# Minibinder design against a Katanobacteria amidase domain protein

The target is the N-acetylmuramoyl-L-alanine amidase domain-containing protein from Katanobacteria.

Target sequence: MPKTAYVNRVIVPDTIVIHTDDQSGKTPEKWFSTTTWNGLAGRDSGGRSVHFGVGLDGVGQFLTMYEGGVTQCRGAGRSLDSHSVQIEMGGRSYNDMLNGKATPAMVRSIEMITAQTVDLVLVLMETYDIPIENVIGHYEVEGSGKTDPGNTYFEQYFLPLLEENLDS

Starting binder sequence: MDDKIEFEIFRDEKGRITKLRLRSPDGDELQTVMVPSDGDDRGPSLDEVLLFIRMFLRRLRRRRR

Backbone model:
């Protein structure tokens, strides 16, 4: 990770921000095939970063985790970046799992990536004592102009699954 | 979680751990890739390894046998 893509500061996160990778530039068949930021996050991020990426092939960790905090990223704007941990899910068009536009293969990919992301989020929530109301999509950040990870997907699939596993 | 979990470690040419792979006896697999920053030559901290292990254990519990 180039030093321009993060802040050399340890912060205590109280919020988790969920993204999808709008920048893959790949064909739909390849959107979910890697932890998308794995090779690019440190070199070609354009001065942005996240702590984790999640893809079909597993989890990428791009910024340091500490017992008491995390390295400050540059992901969702200066105010939020100073108190959040941020996760990027590989691929895009996650809302299409609910509107009938996704193929069965896309639905399966979204399901597998979501399950991994939920497990990661649960561990982060426990580690930093983050309540579920502080797990947000990038589209919820006021003034961001962003749509990821897809409000329908996040509200109707991601959060219900997270809640179900929190009660386990 | 007293069952045998297979644990594989992958390293780069500088000896830094770049990948961990966990597999359950039932064939569930999780891998994590650790991408060092330019100029950062640290290996993974214990907290980072434990996070990945805890993530995998939660997956096994969710499956419930």
């Amino acid at each position: 990770m180039p030093k321009t893509a993060y802040v050399n500061r340890v912060i205590v996160p109280d919020t988790i921000v969920i993204h999808t990778d709008d920048q893959s530039g790949k064909t739909p068949e390849k959107w979910f095939s890697t932890t998308t930021w794995n090779g690019l996050a440190g070199r070609d991020s354009g001065g942005r970063s996240v702590h984790f990426g999640v893809g079909l092939d597993g989890v990428g960790q791009f910024l340091t985790m500490y017992e008491g905090g995390v390295t400050q990223c540059r992901g969702a704007g200066r105010s939020l970046d100073s108190h959040s941990v941020q996760i990027e899910m590989g691929g895009r068009s996650y809302n299409d799992m609910l509107n009938g536009k996704a193929t069965p293969a896309m639905v399966r990919s979204i399901e597998m990536i979501t399950a991994q992301t939920v497990d990661l989020v649960l561990v982060l929530m426990e580690t930093y004592d983050i309540p579920i109301e502080n797990v947000i999509g990038h589209y919820e950040v006021e003034g961001s102009g962003k749509t990821d990870p897809g409000n329908t997907y996040f509200e109707q699939y991601f959060l219900p699954l997270l809640e179900e596993n929190l009660d386990s | 979680m007293d069952d045998k979990i297979e644990f594989e470690i992958f390293r780069d040419e500088k000896g830094r751990i770049t990948k961990l792979r966990l597999r359950s006896p039932d064939g569930d697999e999780l891998q994590t890739v650790m991408v060092p920053s330019d100029g950062d030559d640290r290996g993974p901290s214990l907290d980072e390894v434990l996070l990945f292990i805890r993530m995998f254990l939660r997956r096994l519990r969710r499956r419930r046998r």

Every structure and binding outcome here is predicted by computation, and none is measured.

## Step 1: M34->Y and P36->G

With M34->Y in the binder's third strand and P36->G in the following loop, predicted affinity rises. M34 only grazes target Q61, and P36 only grazes target M1. Afterward, Y34 hydrogen-bonds to the backbone of target D57 and pairs backbone to backbone with target V59 and Q61, while G36 also pairs with Q61.

Backbone bonds to target V59 move from binder Q31 and V33 to T32 and Y34, and binder F52 gains packing against target F52 and Q61. The strand may be better seated, though neither swap can be credited alone. Both carry forward in the incumbent, the best design so far.

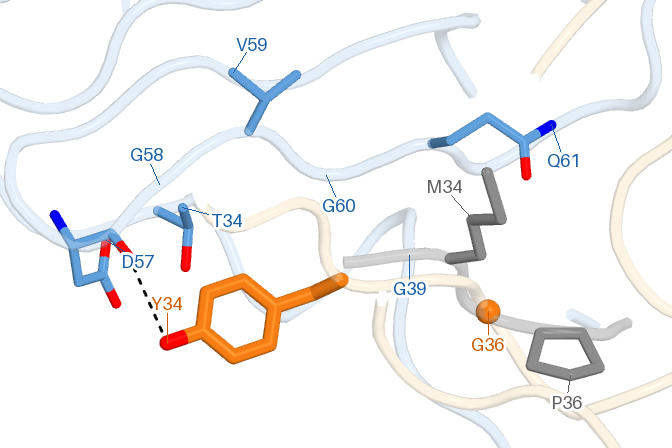
M34->Y and P36->G near target D57, V59 and Q61, with old side chains in gray, new ones in orange and target residues in blue. Here and below, any dashes link polar atoms that lie close in one sampled model; the text counts only contacts that most of the models share.

## Step 2: R54->F

The swap R54->F, in the binder's helix, ranks far lower than the incumbent. R54 packs against target V123 and hydrogen-bonds to its backbone, forms a salt bridge with target E126, and hydrogen-bonds to target T127. With F54, the model cannot place the binder reliably. Phenylalanine has neither the charge nor the hydrogen-bond donors of arginine, which probably explains the loss. R54 stays.

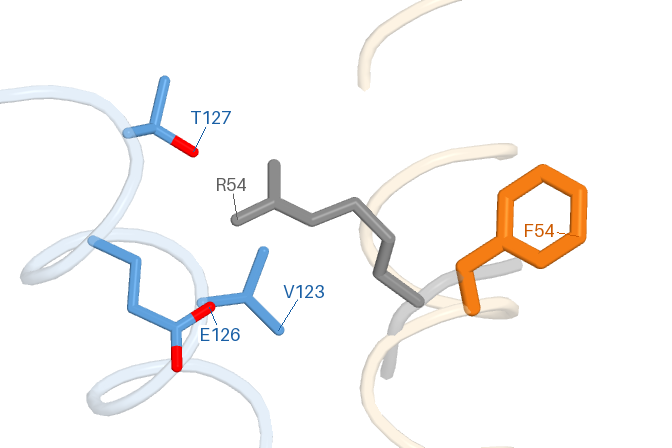
R54->F laid onto the earlier design's pose, beside target V123, E126 and T127.

## Step 3: D38->E and M55->A

Combining D38->E in the loop with M55->A in the helix gives a design that underperforms in silico. Binder position 38 merely trades a faint contact with target M1 for one with target Y6. M55 lies against target V59, Q116, D119 and L120, whereas A55 reaches only D119.

Binder E48 gains packing with target T64, and binder F52 with target V59. The surface left uncovered by the small alanine plausibly outweighs these gains, but this step does not separate the swaps. Neither is kept.

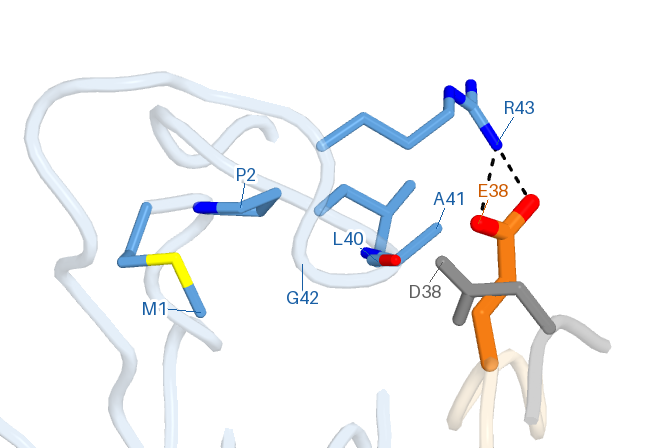
D38->E with target M1, P2 and L40 through R43.

## Step 4: R54->E

After the helix swap R54->E, predicted affinity falls sharply. The arginine's contacts with target V123, E126 and T127 give way to a complex with no dependable arrangement. Glutamate would bring a negative charge toward target E126 and, like phenylalanine, cannot donate the hydrogen bonds that arginine does. Both results suggest a need for a long, positive donor here. The incumbent is unchanged.

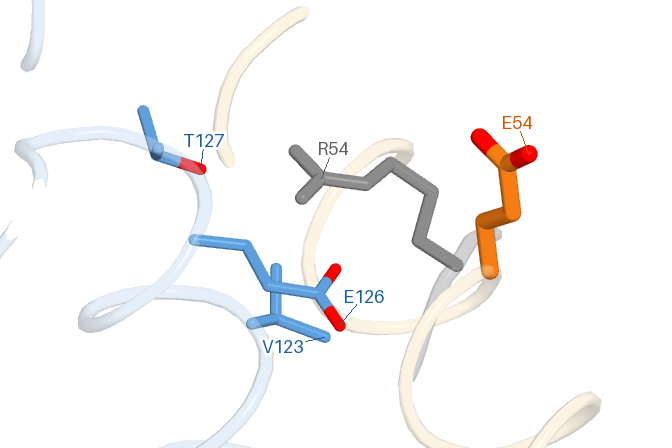
R54->E overlaid on the earlier design's pose, with target V123, E126 and T127.

## Step 5: S45->D and L60->R

A binder carrying S45->D, in the loop before the helix, and L60->R, within the helix, is much less likely to bind, by the model. S45 only brushes target M65, and L60 has no consistent target contact, yet the variant has no trustworthy docked position. The contacts do not explain so large a drop. Both swaps are discarded.

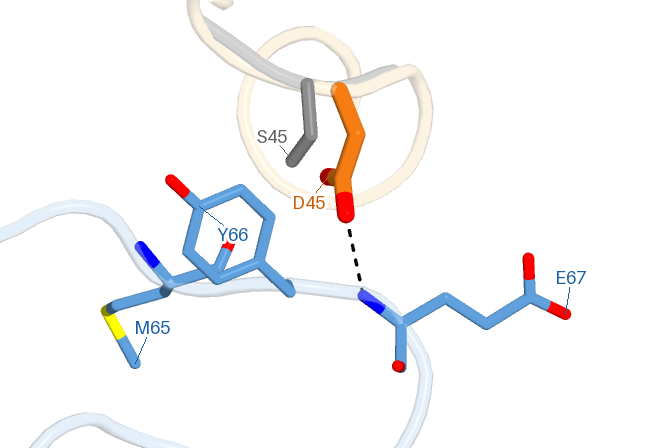
S45->D next to target M65, Y66 and E67.

## Step 6: Y34->V and M55->L

With Y34->V in the strand and M55->L in the helix, the design ranks lower. Y34's hydrogen bonds to target D57, V59 and Q61 are replaced by a glancing contact between V34 and Q61. L55 still meets target D119 and L120, but lacks methionine's contacts with target V59 and Q116.

The whole binder shifts. Its T32 and G36 lose their backbone pairing and its F52 leaves target F52, while its S37 and R62 settle against target Y6 and A115, respectively. Weaker strand pairing and leucine's shorter reach may both contribute. The incumbent keeps Y34 and M55.

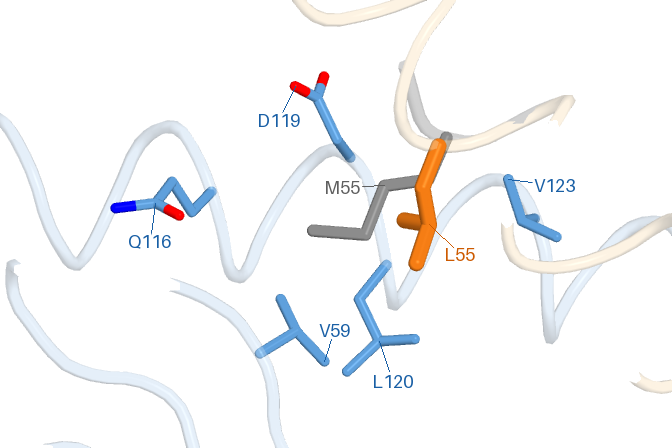
M55->L among target V59, Q116, D119, L120 and V123.

## Step 7: V33->Y and F52->Q

The strand swap V33->Y, paired with the helix swap F52->Q, underperforms heavily in silico. In the incumbent, V33 makes only slight contact with target V59, while binder F52 rests against target F52 and Q61. The variant yields no convincing complex. Glutamine may give up useful aromatic packing, or tyrosine may crowd the strand, and the two effects cannot be told apart. Neither swap carries forward.

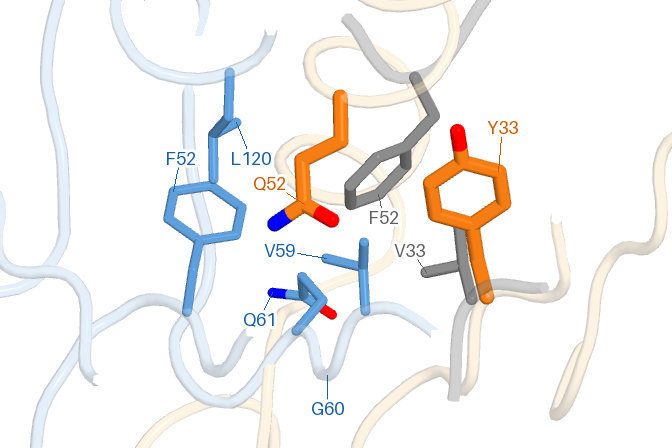
F52->Q and V33->Y laid onto the earlier design's pose, near target F52, V59, G60, Q61 and L120.

## Step 8: S45->H and R62->K

When S45->H in the loop accompanies R62->K near the end of the helix, predicted affinity falls steeply. Beforehand, S45 skims target M65 and R62 forms a salt bridge with target D119. Afterward, the binder's placement is uncertain. Lysine retains the positive charge, so arginine's reach and forked tip may matter, but the larger histidine at binder position 45 could equally be responsible. The incumbent stands.

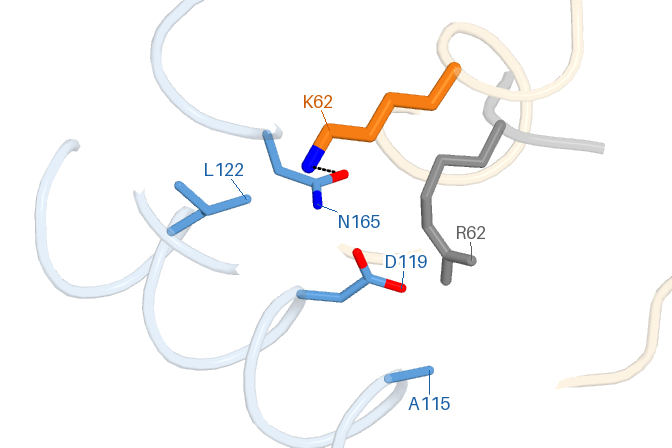
R62->K with target A115, D119, L122 and N165.

## Step 9: Q31->G and R62->L

Together, Q31->G in the strand and R62->L in the helix rank far lower. Q31 has only marginal contact with target V59 and Q116, while R62 pairs with the charge of target D119. The model settles on no reliable binding mode for the variant. Leucine cannot form the salt bridge, and flexible glycine tends to destabilize strands, so either swap could do harm. Both are dropped.

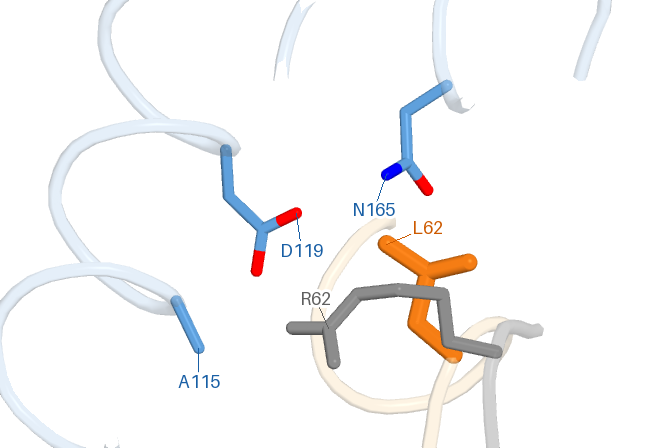
R62->L superimposed on the earlier design's pose, beside target A115, D119 and N165.

## Step 10: E48->P and R62->F

The helix swaps E48->P and R62->F leave the design far less likely to bind, by the model. E48 hydrogen-bonds to target Q61 and to the backbone of target M65, against which it also packs. R62 supplies the salt bridge to target D119. Neither replacement can make these polar bonds, and proline may also distort the helix. The variant cannot be docked with confidence, so these causes remain inferences. The incumbent retains both residues.

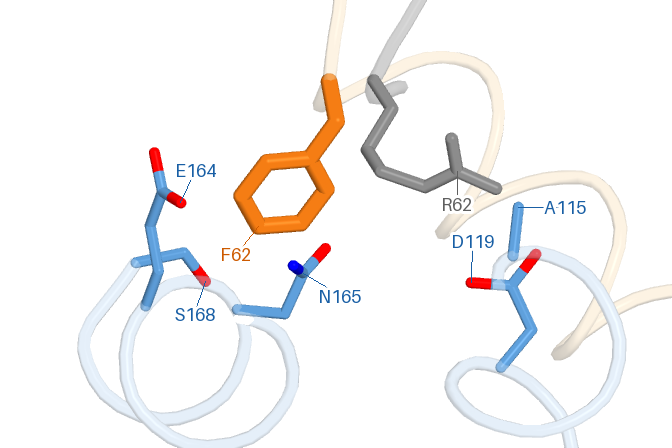
R62->F near target A115, D119, E164, N165 and S168.

## Step 11: D38->E

On its own, the loop swap D38->E ranks about level with the incumbent. D38 grazes target M1, and the longer E38 grazes target M1, L40, F62 and L63 without gripping any of them. Binder M55 also loses its contact with target Q116.

This neutral result suggests that M55->A accounts for most of the decline in step 3. With nothing gained, D38 stays.

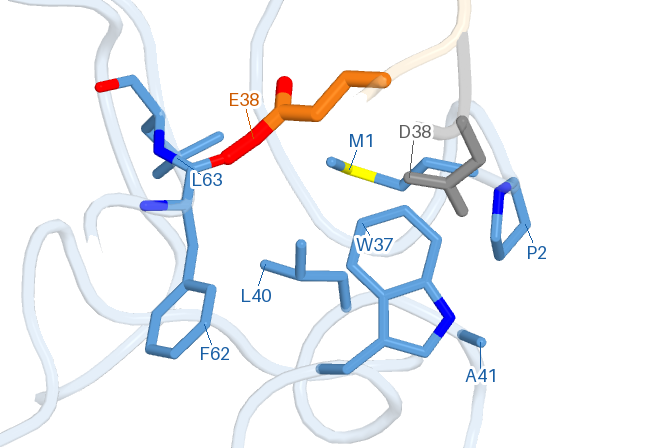
D38->E alongside target M1, L40, F62 and L63.

## Step 12: Q31->E and R59->M

The design with Q31->E in the strand and R59->M in the helix outperforms the incumbent in silico. Where Q31 only brushes target V59 and Q116, E31 forms a backbone-to-backbone hydrogen bond with V59. Binder position 59 stays peripheral: arginine lightly touches target Q116 and D119, and methionine only D119.

The strand's bonds rearrange again. Binder V33 takes over from Y34 in pairing with target V59 and Q61, and binder T32 exchanges its backbone pairing for a side-chain bond to the backbone of target V59. The gain may reflect a better strand fit, since E31 shows no salt bridge, but neither swap is isolated. Both enter the incumbent.

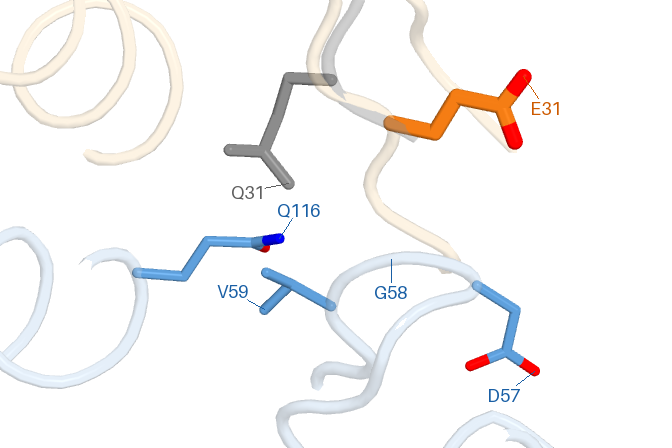
Q31->E beside target D57, G58, V59 and Q116.

## Step 13: T32->D and M59->Y

With T32->D in the strand and M59->Y in the helix, predicted affinity falls a long way. T32 hydrogen-bonds to the backbone of target V59, while binder M59 hardly meets target D119. No credible complex emerges for the variant. Aspartate lacks threonine's hydroxyl and is less suited to strands, which offers one explanation, though tyrosine's bulk could also interfere. Neither swap is adopted.

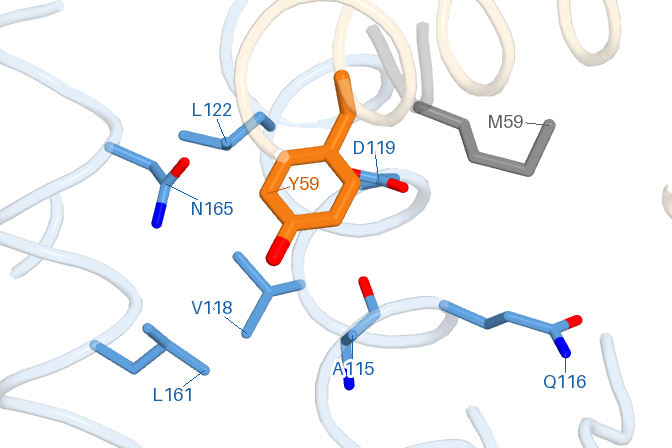
M59->Y laid onto the earlier design's pose, near target A115, Q116, D119 and L122.

## Step 14: V33->I and R54->I

Making V33->I in the strand and R54->I in the helix produces a design that ranks far lower. V33 pairs with the backbone of target V59 and Q61, and R54 engages target V123, E126 and T127. With the isoleucines in place, the binder's position is unresolved. Losing arginine's polar bonds would fit steps 2 and 4, although V33->I may share the cost. The incumbent remains.

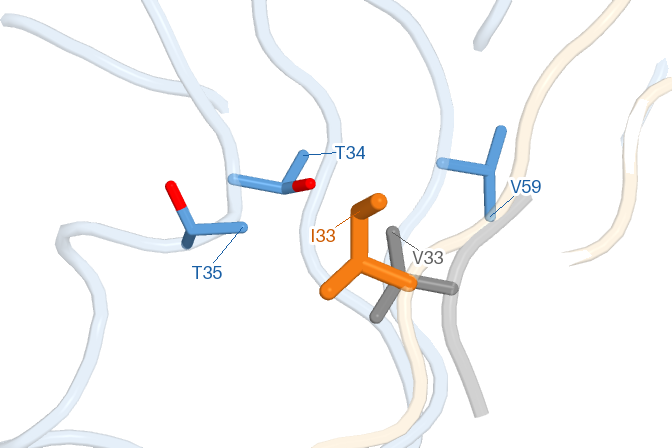
V33->I with target T34, T35 and V59.

## Step 15: E48->N

The single helix swap E48->N underperforms in silico. N48 preserves the hydrogen bond to target Q61 and the packing against target M65. It loses glutamate's hydrogen bond to the M65 backbone, as well as the packing against Q61. The shorter, neutral side chain seems less able to bridge these target residues, so E48 is retained.

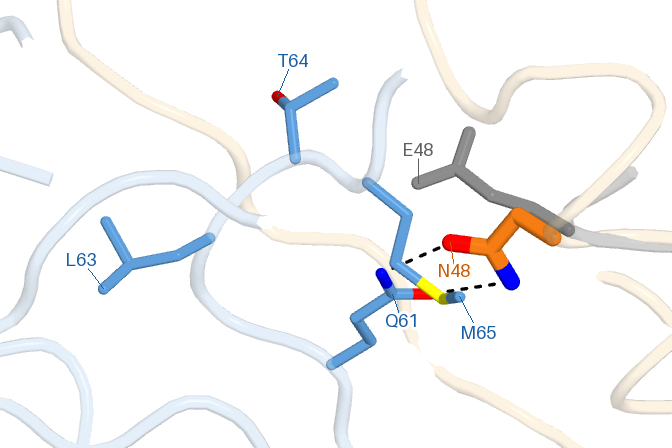
E48->N near target Q61, L63, T64 and M65.

## Step 16: S37->Q

Following S37->Q, in the loop after the third strand, predicted affinity rises. S37 packs against target Y6 and L63, hydrogen-bonds to target T64, and uses its backbone to bond to Y6. Q37 gives up that last bond but keeps the other contacts. It adds packing against target T64 and T71, plus hydrogen bonds to T71 and the T64 backbone.

Glutamine's longer arm, ending in an amide that both donates and accepts hydrogen bonds, apparently reaches polar groups that serine cannot. The swap joins the incumbent.

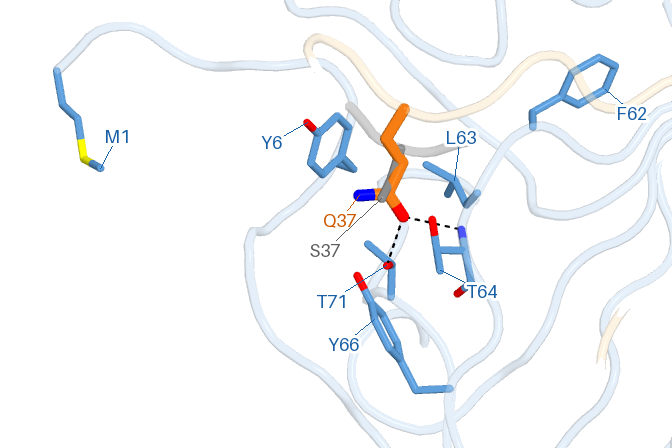
S37->Q among target Y6, L63, T64 and T71.

## Step 17: V33->I

Made alone, the strand swap V33->I leaves the design less likely to bind, by the model. I33 keeps valine's backbone pairing with target V59 and Q61 and adds packing against target W37, so the contacts do not account for the decline. The drop is milder than in step 14, consistent with R54->I doing much of the damage there, although the incumbents differ. V33 stays.

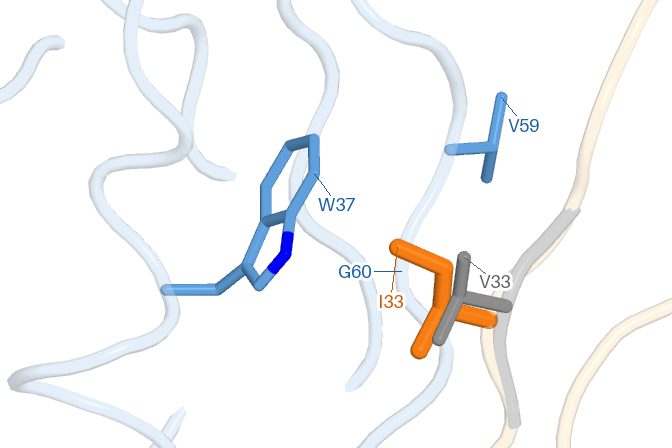
V33->I beside target W37, V59 and G60.

## The resulting design

The best design overall is the incumbent from step 16, carrying Q31->E, M34->Y, P36->G, S37->Q and R59->M. It ranks far higher than the starting binder, and its interface is predicted with confidence.

Final binder sequence: MDDKIEFEIFRDEKGRITKLRLRSPDGDELETVYVGQDGDDRGPSLDEVLLFIRMFLRMLRRRRR

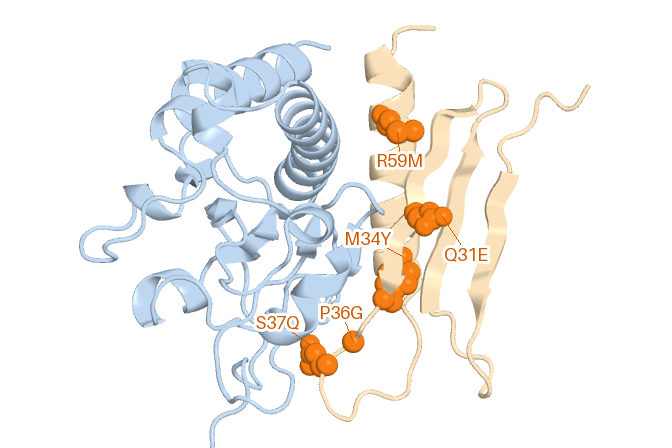
The whole final complex, with the target in pale blue, the binder in pale orange and side chains that differ from the start as orange spheres.

## What this target wants from a binder

The predictions favor a binder strand that pairs with the backbone of target V59 and Q61. Binder E31, V33 and V35 supply that pairing, while T32 adds a hydroxyl bond and Y34 packs against target Q61. Valine is preferred over the larger isoleucine at position 33. In the adjoining loop, position 37 benefits from glutamine's long, polar side chain, which reaches target T64 and T71. This is the only gain traced to a single swap, since Y34 with G36, and E31 with M59, are supported as pairs.

Along the helix, the predictions favor a hydrophobic center flanked by long, charged side chains. Binder L51 covers target F52, M65 and V123, and the flexible M55 spans target V59, Q116, D119 and L120. Around them, glutamate at 48 links target Q61 and M65, and arginine at 54 engages target V123, E126 and T127. Binder R58 lies against target D119 and L122, and R62 forms a salt bridge with D119.

The clearest changes to avoid are replacing binder R54 with a hydrophobic or acidic residue and shortening E48 to asparagine, followed by shortening M55. Swaps at binder T32, S45, F52 and R62 also accompany large predicted losses, but always alongside another swap, so their individual importance is less certain.